Q: A phenylalanine sits on a helix beside a glycine-rich loop in our target, a sensor histidine kinase from Culturomica, possibly just one domain of it.

The target sequence is: MHRSSYDIESRSTELINEFRIIYNEKKITFSLDIPPNTELLYVDPFYFDNCLRNLFDNAIKYSGNEPIITMACTQSEEKTSIIITDNGIGISRNNRKKVFRSFFRSAEAPVVKGHGIGLAFVRQIVKIHGGKLDLQSVPEKGSTFTITLPNKIVKS

The starting minibinder is: LEKLREQVQAVVDEVIEDAAEEGLSGDMAQHLYNDATDPIFDDAFENNDTGLSPEELLEVAFAIFMEAAEELRRRYRELKAAQQ

Backbone model:
Amino acid sequence: MHRSSYDIESRSTELINEFRIIYNEKKITFSLDIPPNTELLYVDPFYFDNCLRNLFDNAIKYSGNEPIITMACTQSEEKTSIIITDNGIGISRNNRKKVFRSFFRSAEAPVVKGHGIGLAFVRQIVKIHGGKLDLQSVPEKGSTFTITLPNKIVKS
Amino acid sequence: LEKLREQVQAVVDEVIEDAAEEGLSGDMAQHLYNDATDPIFDDAFENNDTGLSPEELLEVAFAIFMEAAEELRRRYRELKAAQQ
């Protein structure tokens, strides 16, 4: 694992553009609310890209034909919170199956990086970076994922 | 780690069986794989008896799960080709 400076705004934009190609039949709206003076994250870019890829893929898959995804970032001296909200139908065992039955993509979809990992993997990546992943999901109103990371990984 | 590989492979086998019986799409098969492997992944970290650090376990587990996901997709393609 190799941590370095991570520009979540540029990385998120790149990933969403990839998903627009993959899910070209959908009308994806992506909005960013990241203050211009927000300091870069200090995370492993490979694993954090996979976290974002998983969260965006879930948001898109569970949001029907016109996904609306917002990403906000808030930062204090001690920690940074990354909040990803979607307009999906919510995350439950029953909701997942229902959403996927309405989504008829064939096996032709290519292997996308991060397709082989679930939410538990995202949780552990965040935890190993000293952070926390929270999920709030309201059926038929969407999901909110909050990643909270310390700005300095120091507990001497 | 061999136990982790065995658990993940059992999920692949089960998802392929379900796909054959129910006619699942590839995206549905991948979703069921992710859903079934999440608790396996959590248990590996909670009950880590490998001697690996959490970072080392993450790297090994990521490789195991991605390799199994690739095998799932390969077997799914074979299943669909045989049904034509």

How should I read what follows about its mutants?

A: The structures and binding effects are all computed, and would take experiments to confirm. Each mutant is made from the running best and compared with it.

Q: Is the Asn34Arg mutant predicted to be a stronger binder?

A: No, it should bind about as well, so the starting design stays. Asn34, on binder helix 2, grazes the target's glycine-rich loop. Arg34, in a different pose, lies against target Asn50 and near the like charge of Arg53.

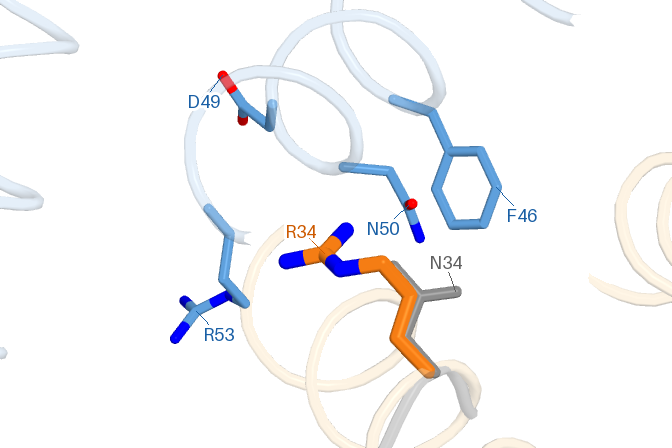
Asn34Arg, with the old binder laid onto the new pose, shows the old side chain in gray, the new in orange, and target Phe46, Asp49, Asn50 and Arg53 in blue. Only one of the repeated predictions is pictured each time, with dashes for its possible hydrogen bonds; some don't hold up in repeat predictions, and the text doesn't count them.

Q: Would Gln30Glu + Tyr33Ala + Asp42Ile hurt binding?

A: Yes, it's predicted to hurt badly, and no reliable pose emerges. On helix 2, Gln30 and Tyr33 only brush the target loop, whereas Asp42 forms a salt bridge with target Arg123. Isoleucine cannot pair with that charge, a plausible but unisolated cause.

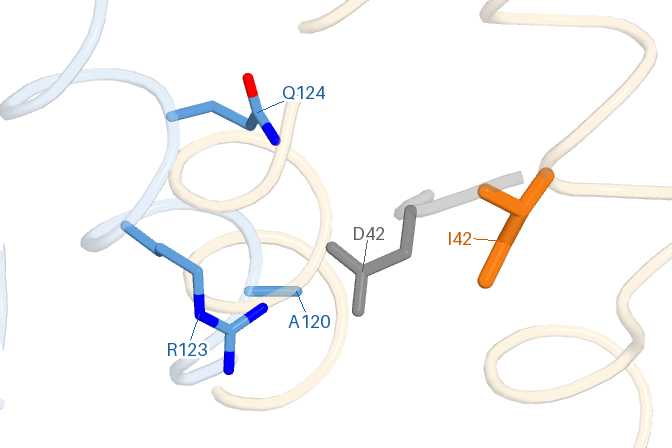
Asp42Ile is laid onto the earlier pose beside target Ala120, Arg123 and Gln124.

Q: Is Glu55Asp + Phe62Arg + Tyr76Ile predicted to improve on the running best?

A: No, it's a large step backward, without a dependable pose. On helix 3, Glu55 pairs with target Arg3, Tyr76 has no steady contact, and Phe62 nestles against target Phe46, Tyr47, Asn50, Ile117 and Phe121. Arginine probably suits that mostly hydrophobic patch poorly, though the other mutations may contribute.

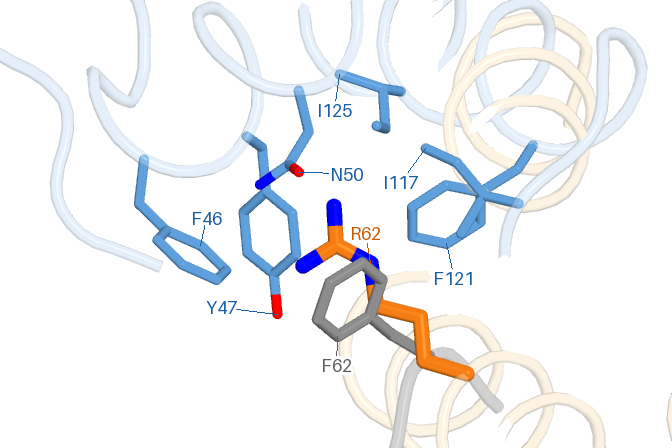
Phe62Arg is laid onto the earlier pose among target Phe46, Tyr47, Ile117 and Phe121.

Q: Is the binder worse after Asp38Glu + Phe62Ile + Phe65Gln?

A: No, predicted binding is about the same, and the mutant isn't kept. Glu38 preserves Asp38's hydrogen bonds to the backbone of target Leu119 and Ala120. Ile62 retains only target Phe121, while Gln65 gains a hydrogen bond to the backbone of target Gly116. In the shifted pose, gains may offset losses.

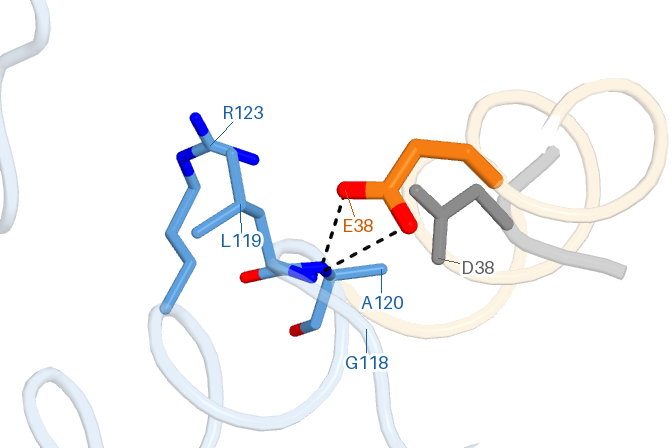
Asp38Glu appears with target Gly118, Leu119, Ala120 and Arg123.

Q: True or false: Phe62Leu would cost some binding.

A: True, a large loss is predicted, and the binder has no convincing placement. Leucine may cover the target's aromatic patch less well than a ring does. Since isoleucine is tolerated alongside Glu38 and Gln65, the need for that ring seems to depend on context.

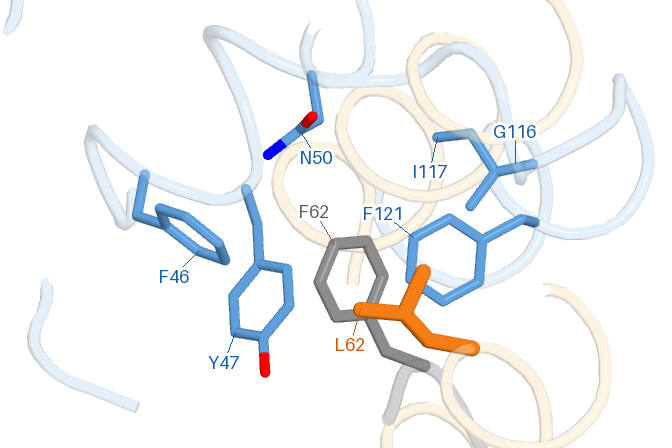
Phe62Leu is laid onto the earlier pose near target Phe46, Tyr47, Ile117 and Phe121.

Q: Is Gly26Tyr + Leu32Asp + Phe65Tyr a stronger binder?

A: Yes, it's predicted to be stronger, and becomes the running best. All three positions start with little or no contact. In a shifted pose, Tyr26 meets target Val111, Asp32 forms a salt bridge with target Arg96, and Tyr65 rests on target Ile117 and Phe121. Added packing and charge pairing could both help.

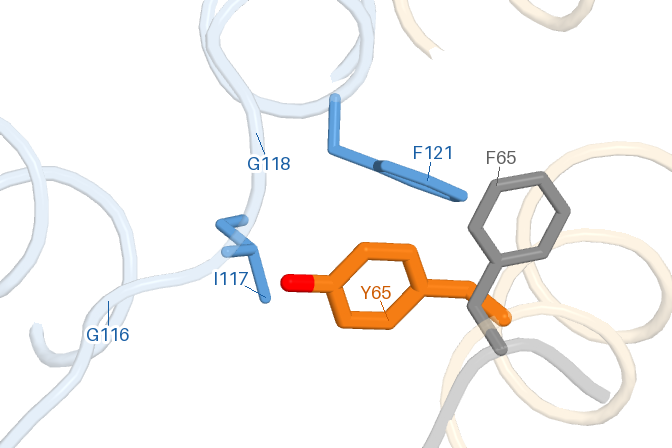
Phe65Tyr appears with target Gly116, Ile117, Gly118 and Phe121.

Q: Would Gln30Asn + Asp32Glu + Leu58Ala weaken the binder's hold?

A: Yes, severely, according to the prediction. Leu58 on helix 3 fits against target Tyr47, Phe121, Ile125 and Ile128, whereas alanine scarcely reaches Phe121. The binder docks differently, with Asn30 on target Phe46 and Glu32 lacking the salt bridge. Lost hydrophobic bulk is a likely contributor.

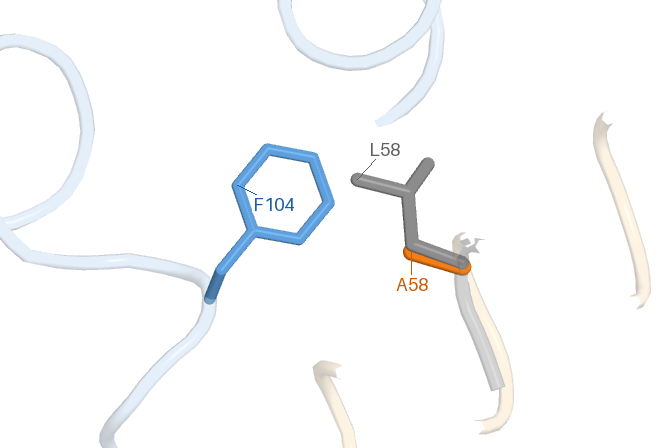
Leu58Ala appears near target Phe104, with the old binder laid onto the new pose.

Q: Is Glu22Ala + Tyr26Glu + Ala61Asp expected to be an improvement?

A: No, a step backward. Position 22, on helix 1, makes little contact either way. Glu26 loses the tyrosine's contact with target Val111, and Asp61 only skims target Phe121, where alanine sits snugly. Both put charge by nonpolar partners, which may explain the decline.

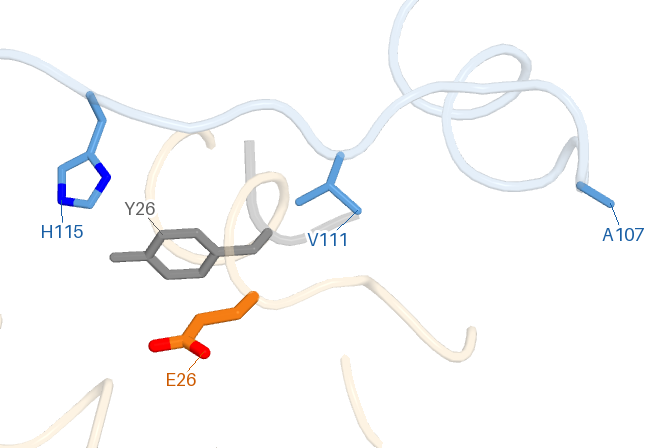
Tyr26Glu appears with target Ala107, Val111 and His115.

Q: Does Asp32Val + Glu59Leu + Arg73Phe bind worse than the running best?

A: Yes, modelled binding is worse. Val32 gives up the salt bridge to target Arg96, and Leu59 the hydrogen bond to the backbone of target Met1. Phe73 finds target Pro110, apparently too little compensation, and the shifted pose also draws binder Phe62 off target Phe46 and Tyr47.

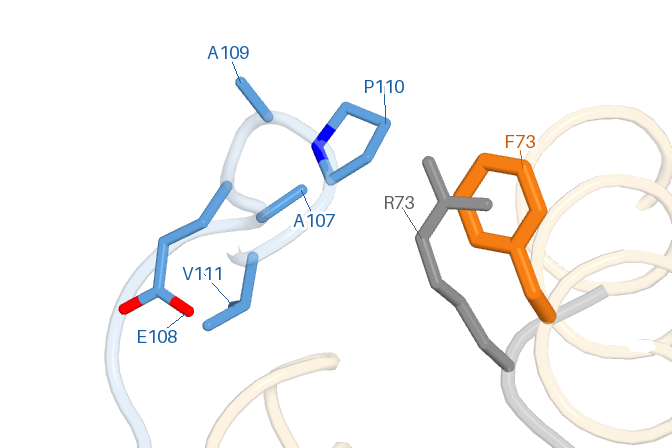
Arg73Phe appears beside target Glu108, Pro110 and Val111.

Q: True or false: Tyr26Phe + Asp27Lys + Asn34Asp would sacrifice binding.

A: False; predicted binding is retained, though the running best stays. Along helix 2, position 26 leaves target Val111, position 27 trades target Lys61 for Phe104, and position 34 slips off target Gly118. The Val111 contact therefore looks dispensable here.

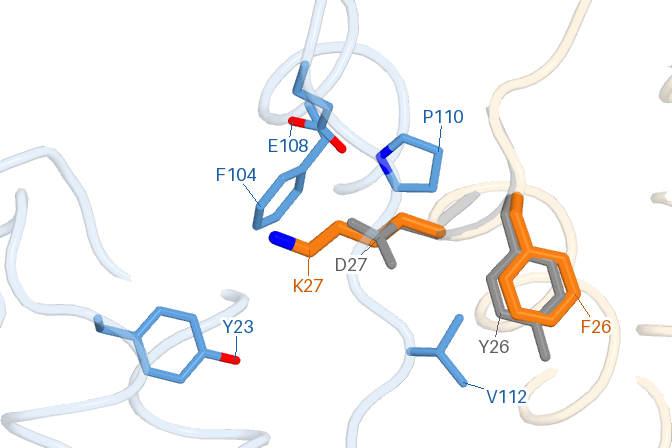
Asp27Lys + Tyr26Phe appears near target Phe104, Glu108 and Pro110, with the old binder laid onto the new pose.

Q: Does His31Glu + Glu55Gln + Phe62Tyr make a stronger binder?

A: No, it's predicted to be far weaker, with no trustworthy pose. The mutations remove the histidine that hydrogen-bonds to target Tyr62, neutralize the partner of target Arg3, and bring a hydroxyl into the hydrophobic patch. Their effects can't be separated.

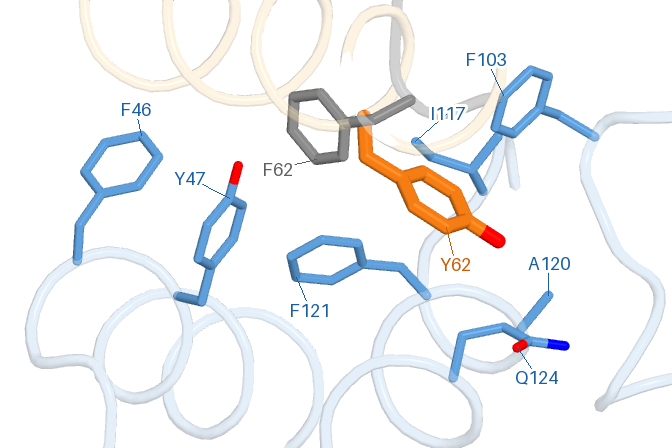
Phe62Tyr appears among target Phe46, Tyr47, Ile117 and Phe121.

Q: Would His31Asp hurt how the binder sticks?

A: No, no real effect is expected, and histidine stays. Asp31 exchanges the hydrogen bond to target Tyr62 for a salt bridge with target Lys61, but also approaches target Asp57. The new attraction may just balance the repulsion and the lost bond.

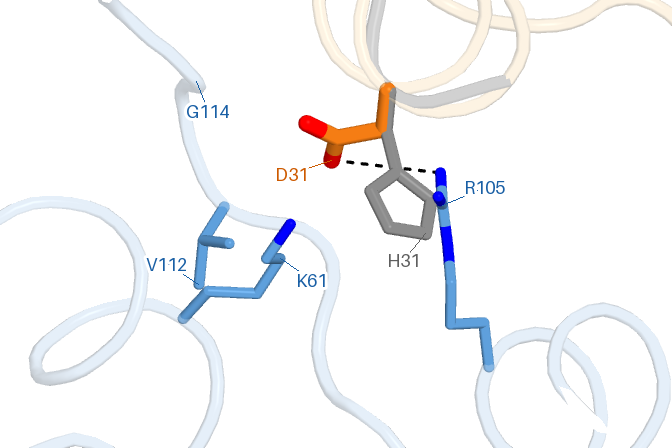
His31Asp appears near target Lys61 and Arg105, with the old binder laid onto the new pose.

Q: Is Glu59Val predicted to improve on the running best?

A: No, it's a setback. Valine's side chain cannot hydrogen-bond to the backbone of target Met1 and only grazes target Tyr47. Together with the earlier mutant containing Leu59, this suggests that the polar contact is useful.

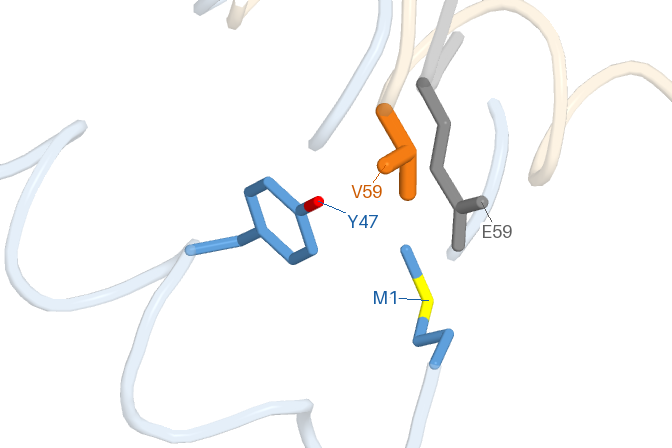
Glu59Val appears with target Met1 and Tyr47.

Q: Is the binder worse if Asn34Arg goes into the current running best?

A: No, it's predicted to bind better, and the mutation is carried forward. Asn34 rests on target Gly118; arginine keeps that contact, reaches target Ile117, forms a salt bridge with Asp57 and hydrogen-bonds to Asn58. These gains seem to outweigh the like charge of nearby target Lys61. As the pose shifts, binder Glu22 also pairs with target Arg101. The same mutation is neutral in the starting design, so its value probably depends on how the rest of the binder positions it.

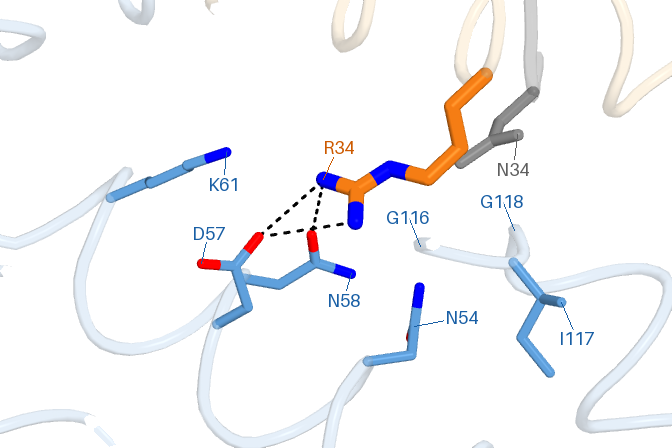
Asn34Arg appears with target Asp57, Asn58, Lys61, Ile117 and Gly118.

Q: True or false: Gln30Phe would cost some binding.

A: False; computed binding holds level, and the mutation isn't adopted. Gln30 hardly reaches target Gly114, while phenylalanine lies along Gly114, His115 and Gly116. The contacts don't explain why this extra packing brings no gain.

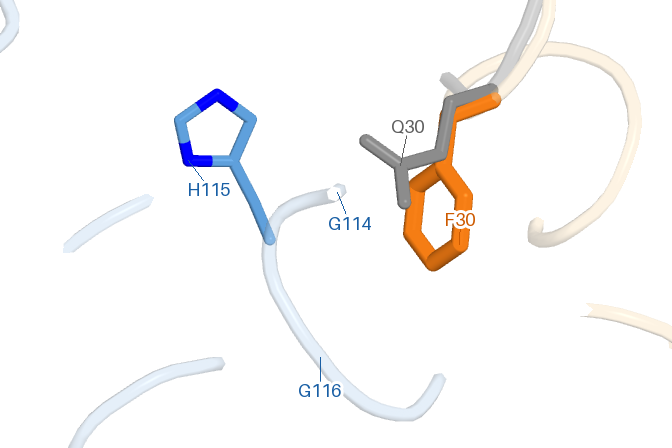
Gln30Phe appears beside target Gly114, His115 and Gly116.

Q: Is the Pro54Asp mutant a stronger binder?

A: No, it's predicted to bind about as well, so proline stays. Pro54, on helix 3, leans on target Ile128, whereas aspartate just brushes target Gln124, Lys127 and Ile128. The proline's contact seems to contribute little.

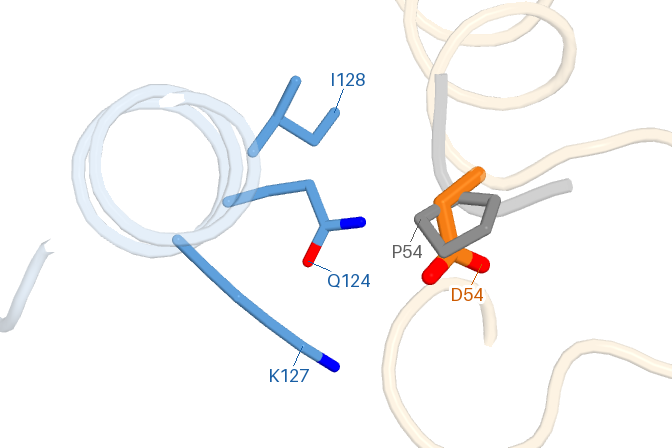
Pro54Asp appears with target Gln124, Lys127 and Ile128.

Q: Would Gln30Phe + Asp42Glu + Pro54Asp hurt binding?

A: Yes, it's predicted to hurt. In a different pose, Phe30 meets target Asn50 and Arg53, Asp54 has no steady partner, and Glu42 loses target Ala120 and Arg123. The other two mutations are neutral individually, which points to the longer side chain at 42, although the combination could be responsible.

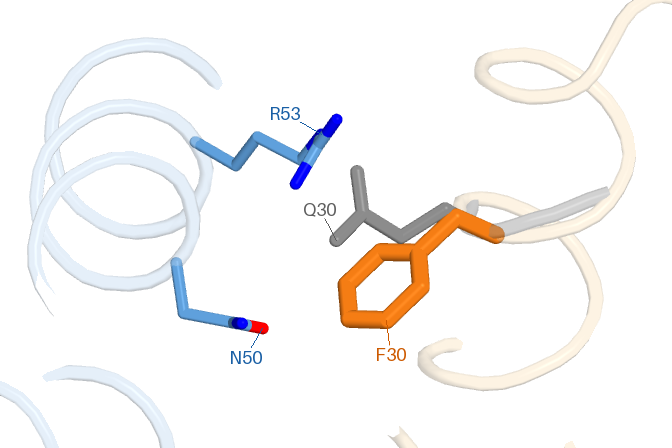
Gln30Phe appears near target Asn50 and Arg53, with the old binder laid onto the new pose.

Q: Is Asp35Tyr predicted to be an improvement?

A: No, it's roughly equal and isn't kept. On helix 2, the salt bridge to target Arg96 gives way to packing against target Lys97 and a hydrogen bond to the backbone of target Asn94. Binder Arg34 also loses its bond to target Asn58. The trade appears even.

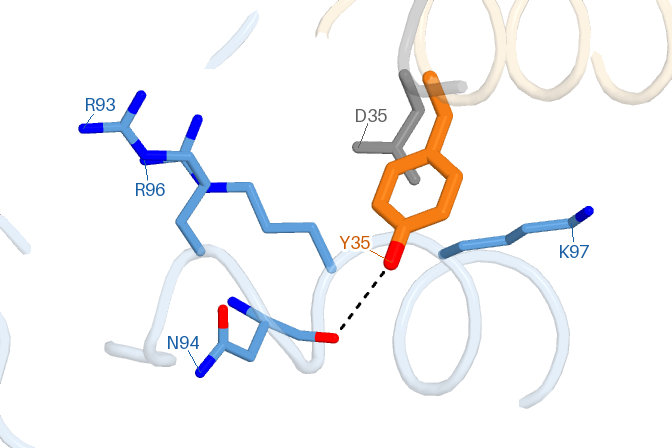
Asp35Tyr appears with target Arg93, Asn94, Arg96 and Lys97.

Q: Which design is best overall?

A: The one carrying Gly26Tyr + Leu32Asp + Asn34Arg + Phe65Tyr. It is predicted to bind far better than the start, with a confidently modelled interface.

Its sequence is: LEKLREQVQAVVDEVIEDAAEEGLSYDMAQHDYRDATDPIFDDAFENNDTGLSPEELLEVAFAIYMEAAEELRRRYRELKAAQQ

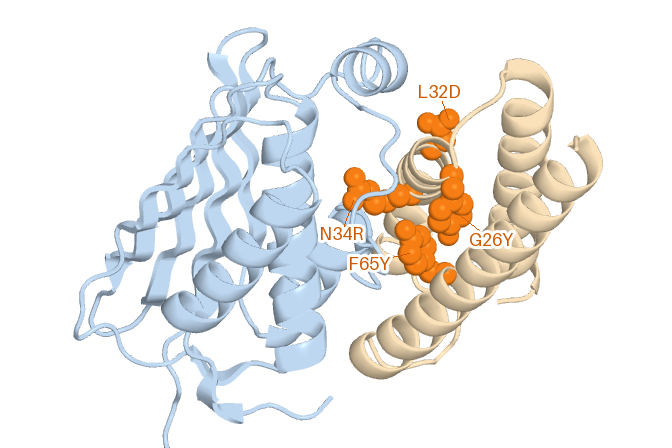
The final complex shows the target in pale blue and the binder in pale orange, with side chains that differ from the start as orange spheres.

Q: What does this target want from a binder?

A: The predictions favor a hydrophobic core around target Phe121. Binder helix 3 supplies a bulky Leu58, a small Ala61 and the rings of Phe62 and Tyr65, while helix 2 adds Phe41 and Phe45.

Around that core, they favor well-placed polar side chains: an acid at binder position 38 for the backbone of target Leu119 and Ala120, a short Asp42 for target Arg123, Glu55 for target Arg3, and Glu59 for the backbone of target Met1. A long, positive Arg34 suits target Asp57 and Asn58 when the pose lets it reach them. Binder Asp32 faces a basic patch, pairing with target Arg101 in the final model. Several of these preferences rest only on modelled contacts or combined mutations.

The predictions argue against leucine at binder position 62 and valine at 59. Less directly, they disfavor shrinking Leu58, putting charge at 61 or 62, adding a hydroxyl at 62, or replacing Asp42. Binder positions 30, 31, 35 and 54 each tolerate a substitution, but extra contact alone doesn't guarantee better predicted binding.